Q: The target is an EF-hand domain-containing protein from Gammaproteobacteria: MNTAKKYYKHPAESDLGKGNVLMEARGEKIVRQVEIYGLRVVWADATGQSDDRFALADQPLSFFDFDEDDEISAREFESAWKKARDASGTP

The starting nanobody, numbered sequentially along its chain, is: ELQLVESGGGLVQAGGSLTVSCAASGFTFSTYIMGWSRQAPGKERELVAGISSRGSTQYADTVKGRFTISRDNAKNTLYLQMNSLKPEDTAMYYCARLDSYNIWSLWGTYWGQGTQVTVSG

Folding the sequences together gives this model.
Amino acid sequence: MNTAKKYYKHPAESDLGKGNVLMEARGEKIVRQVEIYGLRVVWADATGQSDDRFALADQPLSFFDFDEDDEISAREFESAWKKARDASGTP
Amino acid sequence: ELQLVESGGGLVQAGGSLTVSCAASGFTFSTYIMGWSRQAPGKERELVAGISSRGSTQYADTVKGRFTISRDNAKNTLYLQMNSLKPEDTAMYYCARLDSYNIWSLWGTYWGQGTQVTVSG
């Protein structure tokens, strides 16, 4: 089975301030998500989330209107994902 | 201070149309997913329409084809055009700022005091 994955980064804002959201998409489905607001980082995937206020997107990718300029490399996404998981998983 | 002020509600006959508006202030309106929720007596609050920062829309099945959500980012205003109104659309309608990309859950939302829409007939 071969399903291409794509990665996006877009400015975001929340009660934590201004930042960015990063998304991993498999087709139209968002499968991993990181949001970064300064030093505060939250993550979500199908198994859970670091903060219930920042759960995984429940809309198809096309809802968010990402374009080619929003696309990032898998390497950039994976770096952000690891940082987010390390921050939440380290006591 | 964050404010969401709904207006435009009222009494309308079944089959009629109504537009409700929301004036937003105290945050960067253009960067947020916005929505309209409603709550009828004895029912849970439900999101009926959502709109992304760039204008893509999603609708609850119960209103699809009849309701249109829109936004004017220059005026910090959210709209809901309601056509072909039915008595079951009677509810308090709330403007919602959706802080989560999981929009149907309504987690982490802010909303105003609402505007009453009553559909008779």

A: Every structure and effect here is computed, not measured, and comes from comparing predicted interfaces.

Q: What does the first step, S56D in the binder's CDR2, do?

A: It is predicted to be deleterious. Ser56 hydrogen-bonds to target Asp65 and rests against target Phe63. The variant has no reliable pose, but repulsion between the two aspartates is a plausible cause.

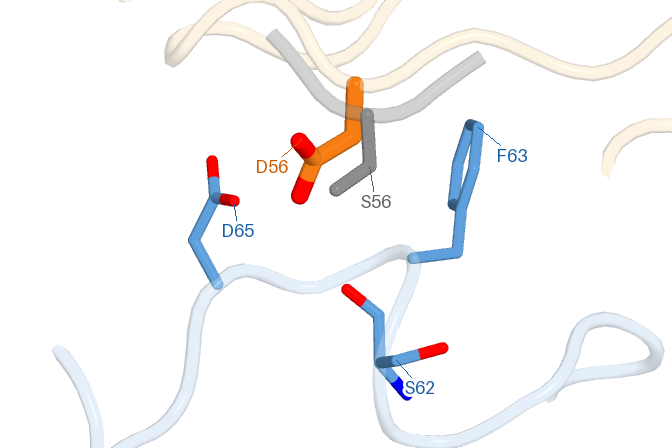
S56D beside target Phe63 and Asp65, with the old side chain gray, the new one orange and target residues blue. In every panel, a dashed line is a polar contact in that particular model; the text follows the consensus of the predictions, so the two can differ.

Q: What about S52Y in CDR2 with N102V in CDR3?

A: The pair is predicted to be deleterious. Ser52 and Asn102 hydrogen-bond to the target backbone at Phe63 and Leu56, respectively. The variant cannot be placed confidently, and either mutation could be responsible.

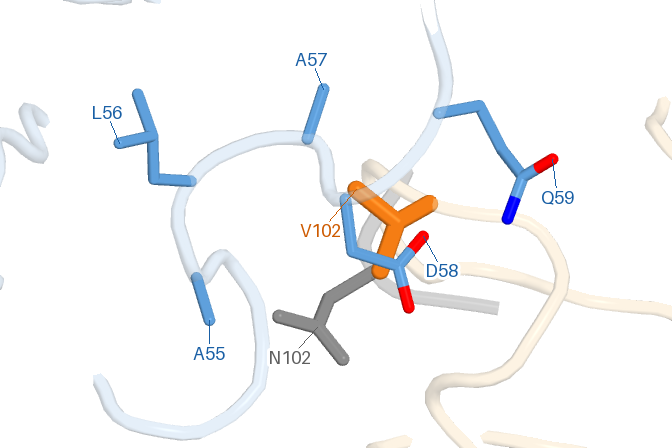
N102V overlaid on the earlier pose, near target Ala55, Leu56 and Asp58.

Q: And S52R alone?

A: This too is predicted to be deleterious, with an uncertain pose. Serine's snug contact with target Phe63 may leave no room for a large side chain.

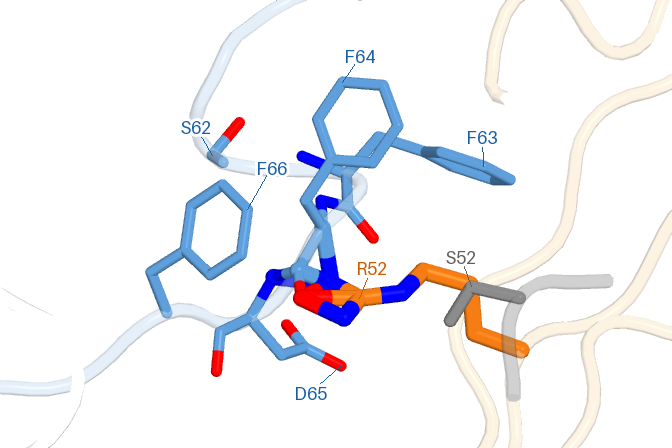
S52R near target Phe63, Phe64 and Asp65.

Q: How does R54K in CDR2 fare?

A: The predicted effect is neutral, so the starting design remains the current lead. Lysine keeps the contacts with target Asp65 but loses arginine's hydrogen bond to His10 and salt bridges to Asp67 and Asp70, suggesting that these add little.

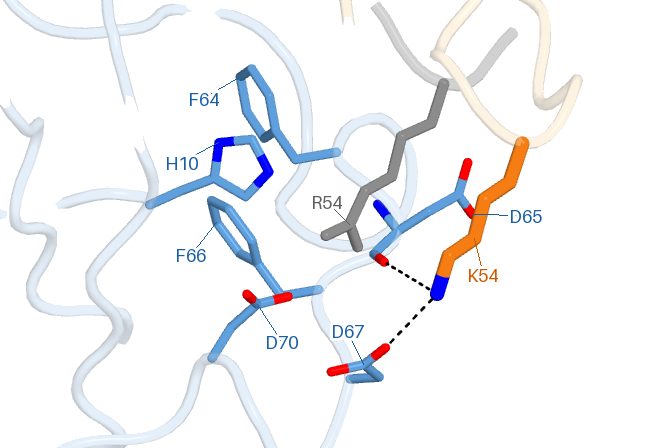
R54K among target His10, Asp65, Asp67 and Asp70.

Q: What if G55S in CDR2 joins R97G and S100R in CDR3?

A: Together they are predicted to be deleterious. Gly55 and Ser100 only graze the target, while Arg97 forms a salt bridge with target Asp15. Glycine cannot make that bridge, but without a dependable pose the cause stays open.

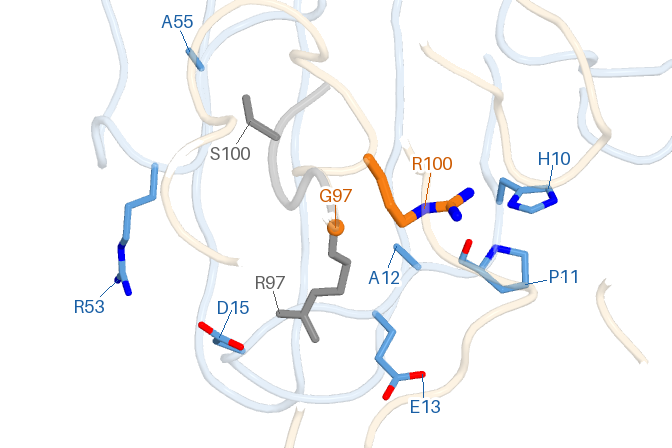
S100R and R97G overlaid on the earlier pose, with target Asp15, Arg53 and Ala55.

Q: What does reversing a CDR3 charge with D99K do?

A: It is predicted to be deleterious. Asp99 lies near the similarly charged target Asp15, so lysine might seem a natural fit. The variant has no trustworthy pose, and the contacts do not explain the result.

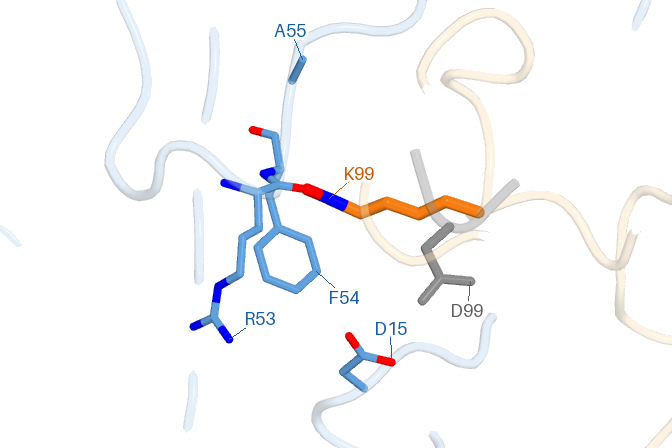
D99K near target Asp15 and Arg53.

Q: And Y101L, in the same loop?

A: That mutation is predicted to be neutral and is not kept. Tyr101 lies against target Val21, Met23, Glu35, Ala57 and Phe64. Leucine retains Met23, Ala57 and the backbone hydrogen bond to target Asp58, which may be enough.

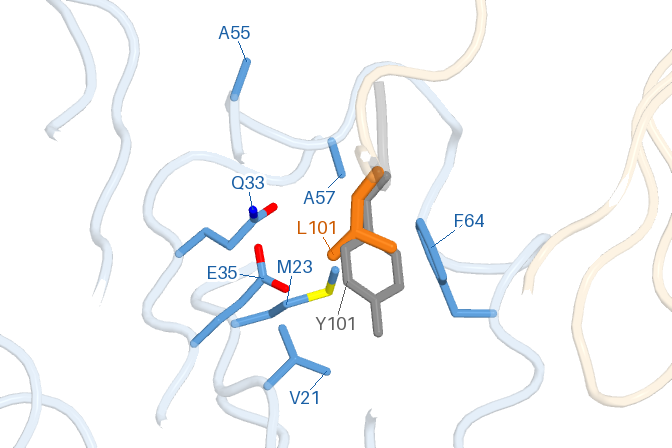
Y101L among target Val21, Met23, Ala57 and Phe64.

Q: How about S56Y with the CDR3 mutations R97K and Y110H?

A: This step is predicted to be deleterious. Beforehand, Ser56 bonds to target Asp65, and Arg97 and Tyr110 both engage target Asp15. The new arrangement is too uncertain to show which contacts suffer.

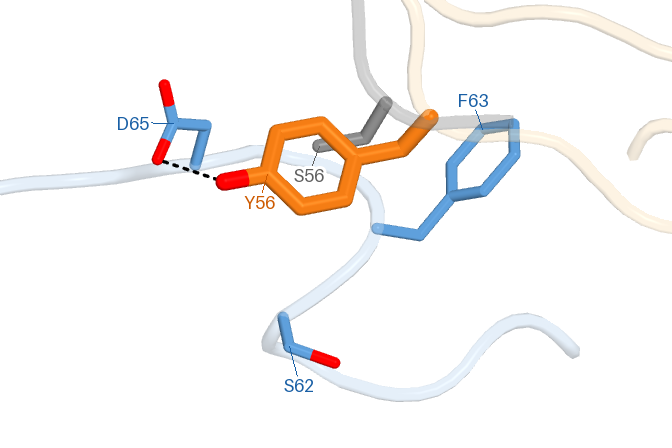
S56Y beside target Ser62, Phe63 and Asp65.

Q: What happens with S53F in CDR2?

A: It is predicted to be strongly beneficial, and the variant becomes the current lead. Ser53 has no stable contact, whereas phenylalanine nestles against target His10, Phe64 and Phe66. Covering this aromatic patch probably outweighs losses elsewhere, including binder Arg54's hydrogen bond to His10.

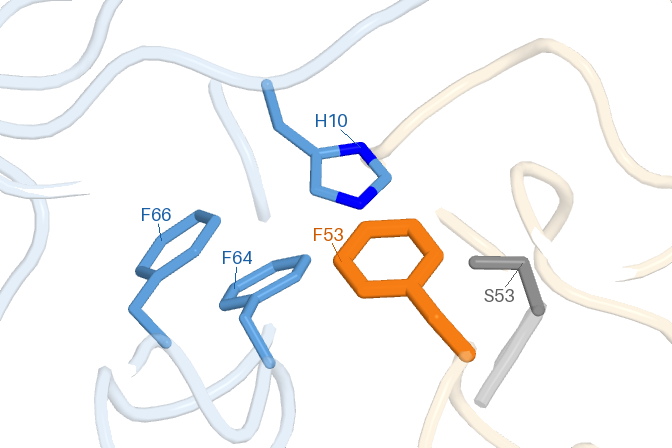
S53F with target His10, Phe64 and Phe66.

Q: What do R97Y and I103K in CDR3 do on that background?

A: They are predicted to be strongly deleterious. Arg97 has no steady partner by now, and tyrosine reaches target Glu13. Lys103 touches target Asp58 but loses isoleucine's backbone hydrogen bond to it and its packing against target Gln59. A disturbed CDR3 may be the cause, though neither mutation is isolated.

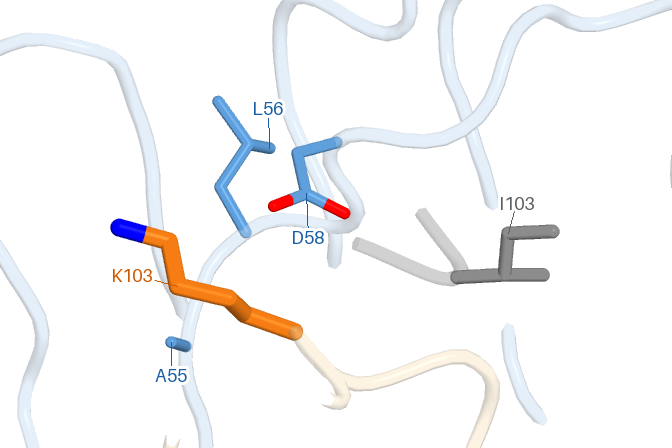
I103K near target Ala55, Leu56 and Asp58, with the old binder overlaid on the new pose.

Q: And S56L, N102K and W104Y together?

A: The prediction is deleterious. Leu56 and Lys102 still touch the target but lose hydrogen bonds to its Asp65 and Leu56, and Tyr104 lacks Trp104's backbone bond to target Asp58. These polar losses plausibly add up.

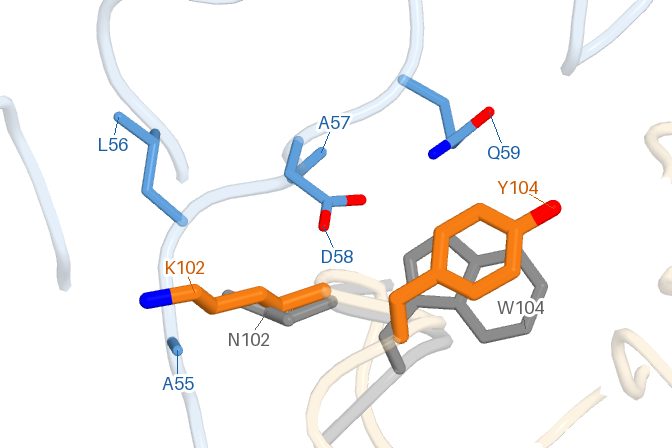
N102K and W104Y near target Leu56, Asp58 and Gln59.

Q: What about T31I in CDR1 with R54Y?

A: This pair is predicted to be strongly beneficial, and both enter the current lead. Thr31 touches target Pro11, while isoleucine spans His10 through Glu13. Tyr54 trades arginine's salt bridge with target Asp70 for a hydrogen bond and adds packing against target His10 and Phe66. Broader coverage at either position could explain the gain.

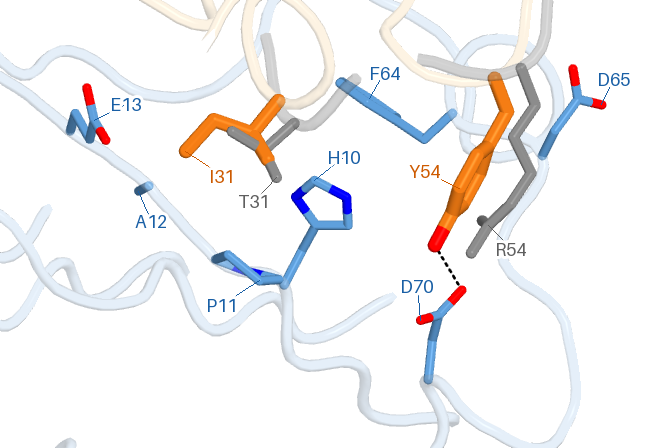
R54Y and T31I with target His10, Pro11, Glu13 and Asp70.

Q: What follows from I31S?

A: It is predicted to be deleterious. Serine only brushes target Glu13, and binder Phe53 and Tyr54 both lose contact with target Phe66. Isoleucine's bulk may therefore help seat CDR2 as well.

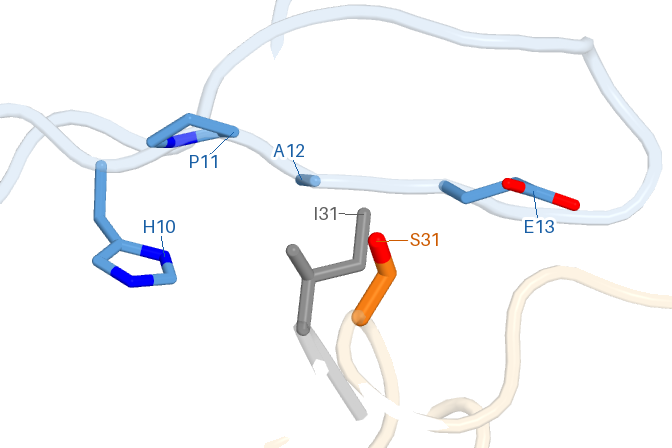
I31S beside target His10, Pro11, Ala12 and Glu13.

Q: And Y54R with Q58E, both in CDR2?

A: The combination is predicted to be deleterious. Arg54 regains salt bridges to target Asp67 and Asp70 but gives up the ring's packing on His10 and Phe66. Glu58 loses glutamine's hydrogen bond to target Gln59. Either loss could matter.

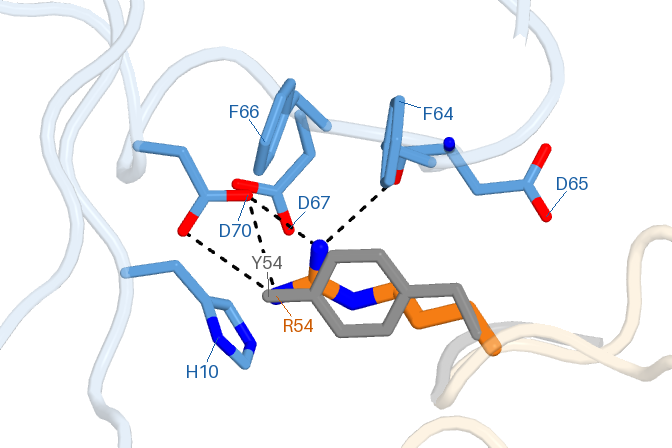
Y54R among target His10, Phe66, Asp67 and Asp70.

Q: How do Y32H, T57A and W104N, one in each CDR, fare?

A: They are predicted to be beneficial, and all join the current lead. Asn104 keeps the backbone hydrogen bond to target Asp58 and adds one through its side chain, a possible but unisolated source of the gain. His32 still touches target Glu13 without tyrosine's hydrogen bond, and position 57 remains peripheral.

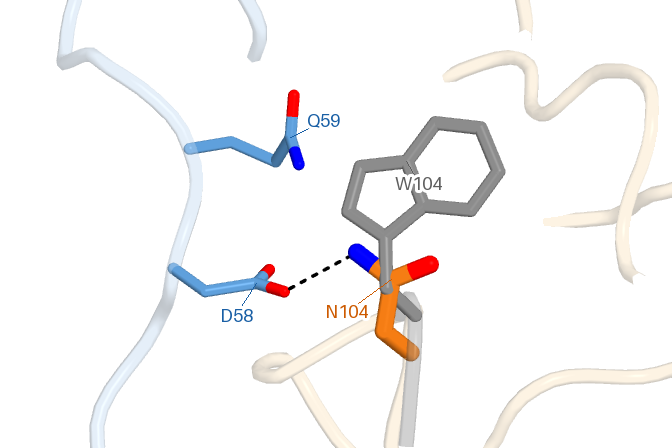
W104N beside target Asp58 and Gln59.

Q: What about T28W in CDR1 with Q58L and D99T?

A: Their predicted effect is deleterious. Trp28 builds contacts with target Pro11, Glu13 and Lys18, and Thr99 with target Ser14, where their predecessors hardly touch. Leu58, however, cannot make glutamine's hydrogen bond to target Gln59, which may contribute.

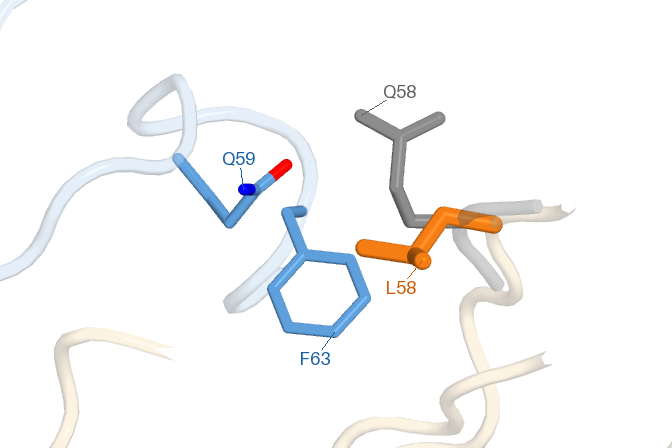
Q58L beside target Gln59 and Phe63.

Q: What does Y101E do?

A: It is predicted to be strongly deleterious, and no reliable pose emerges. Tyr101 occupies a largely nonpolar site that includes target Glu35. Since leucine is tolerated in an earlier step, the likely problem is burying a negative charge near another.

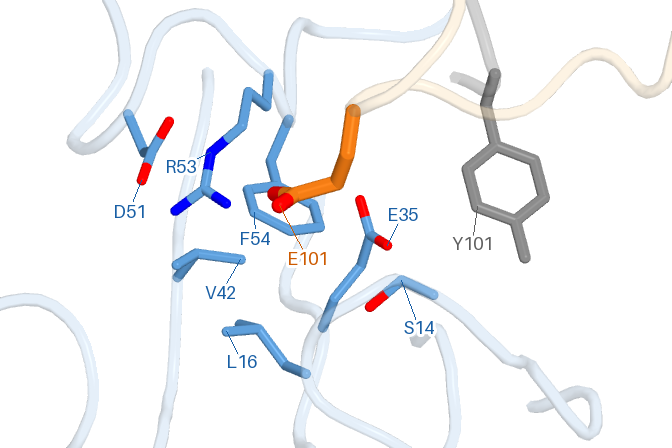
Y101E overlaid on the earlier pose, with target Leu16, Glu35 and Arg53.

Q: And F53Y?

A: This is predicted to be neutral, so Phe53 stays. Tyrosine keeps target His10 and Phe64, loses Phe66 and gains a backbone hydrogen bond to Asp65. Neighboring contacts also shift, but either ring seems to serve.

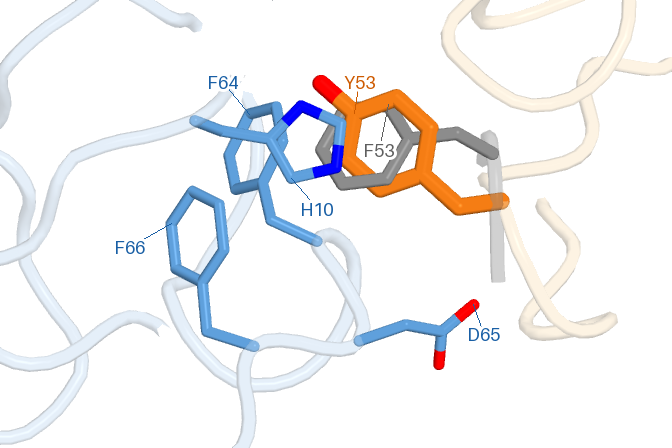
F53Y with target His10, Phe64, Asp65 and Phe66.

Q: What about D99K combined with I103V?

A: The step is predicted to be strongly deleterious. Asp99 only skims target Glu13 and Ser14, while Ile103 engages target Asp58 and Gln59. The variant cannot be placed with confidence. D99K is suspect from its earlier result, but valine may contribute too.

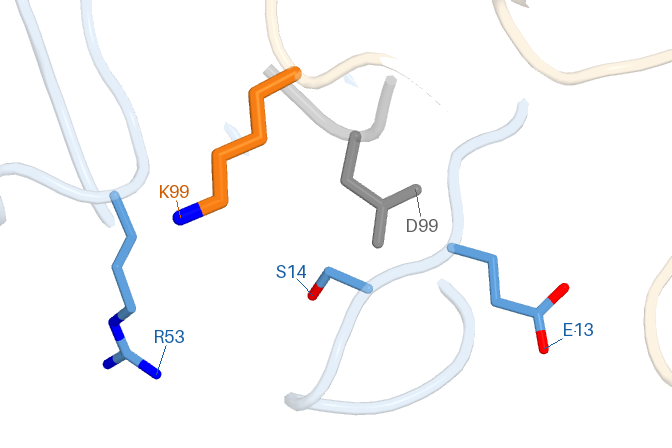
D99K overlaid on the earlier pose, near target Glu13, Ser14 and Arg53.

Q: Which design is best overall?

A: The current lead, carrying T31I, Y32H, S53F, R54Y, T57A and W104N. Together these are predicted to be strongly beneficial relative to the start, and the modelled interface is confident. Its sequence is: ELQLVESGGGLVQAGGSLTVSCAASGFTFSIHIMGWSRQAPGKERELVAGISFYGSAQYADTVKGRFTISRDNAKNTLYLQMNSLKPEDTAMYYCARLDSYNINSLWGTYWGQGTQVTVSG

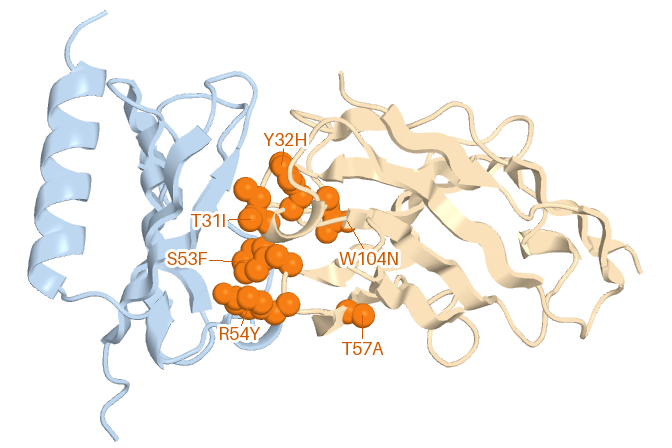
The final complex, with the target pale blue, the binder pale orange and side chains that differ from the start as orange spheres.

Q: What does this target want from a binder?

A: The predictions favor an aromatic ring at binder position 53 against target His10 and Phe64, and isoleucine over serine at 31 against target Pro11 and Ala12. Tyr54, Gln58 and Asn104 also appear suitable, though their support comes from combined mutations. Small serines at 52 and 56 suit the hydrogen bonds to target Phe63 and Asp65. In CDR3, the predictions favor tyrosine or leucine at 101, with residues 101 to 104 hydrogen-bonded along target Leu56 and Asp58.

They disfavor bulk at binder position 52, acidic side chains at 56 or 101, and lysine at 99. Although the site is rich in acidic residues, covering its aromatic and nonpolar patches while preserving hydrogen bonds seems to do more for predicted binding than adding positive charge.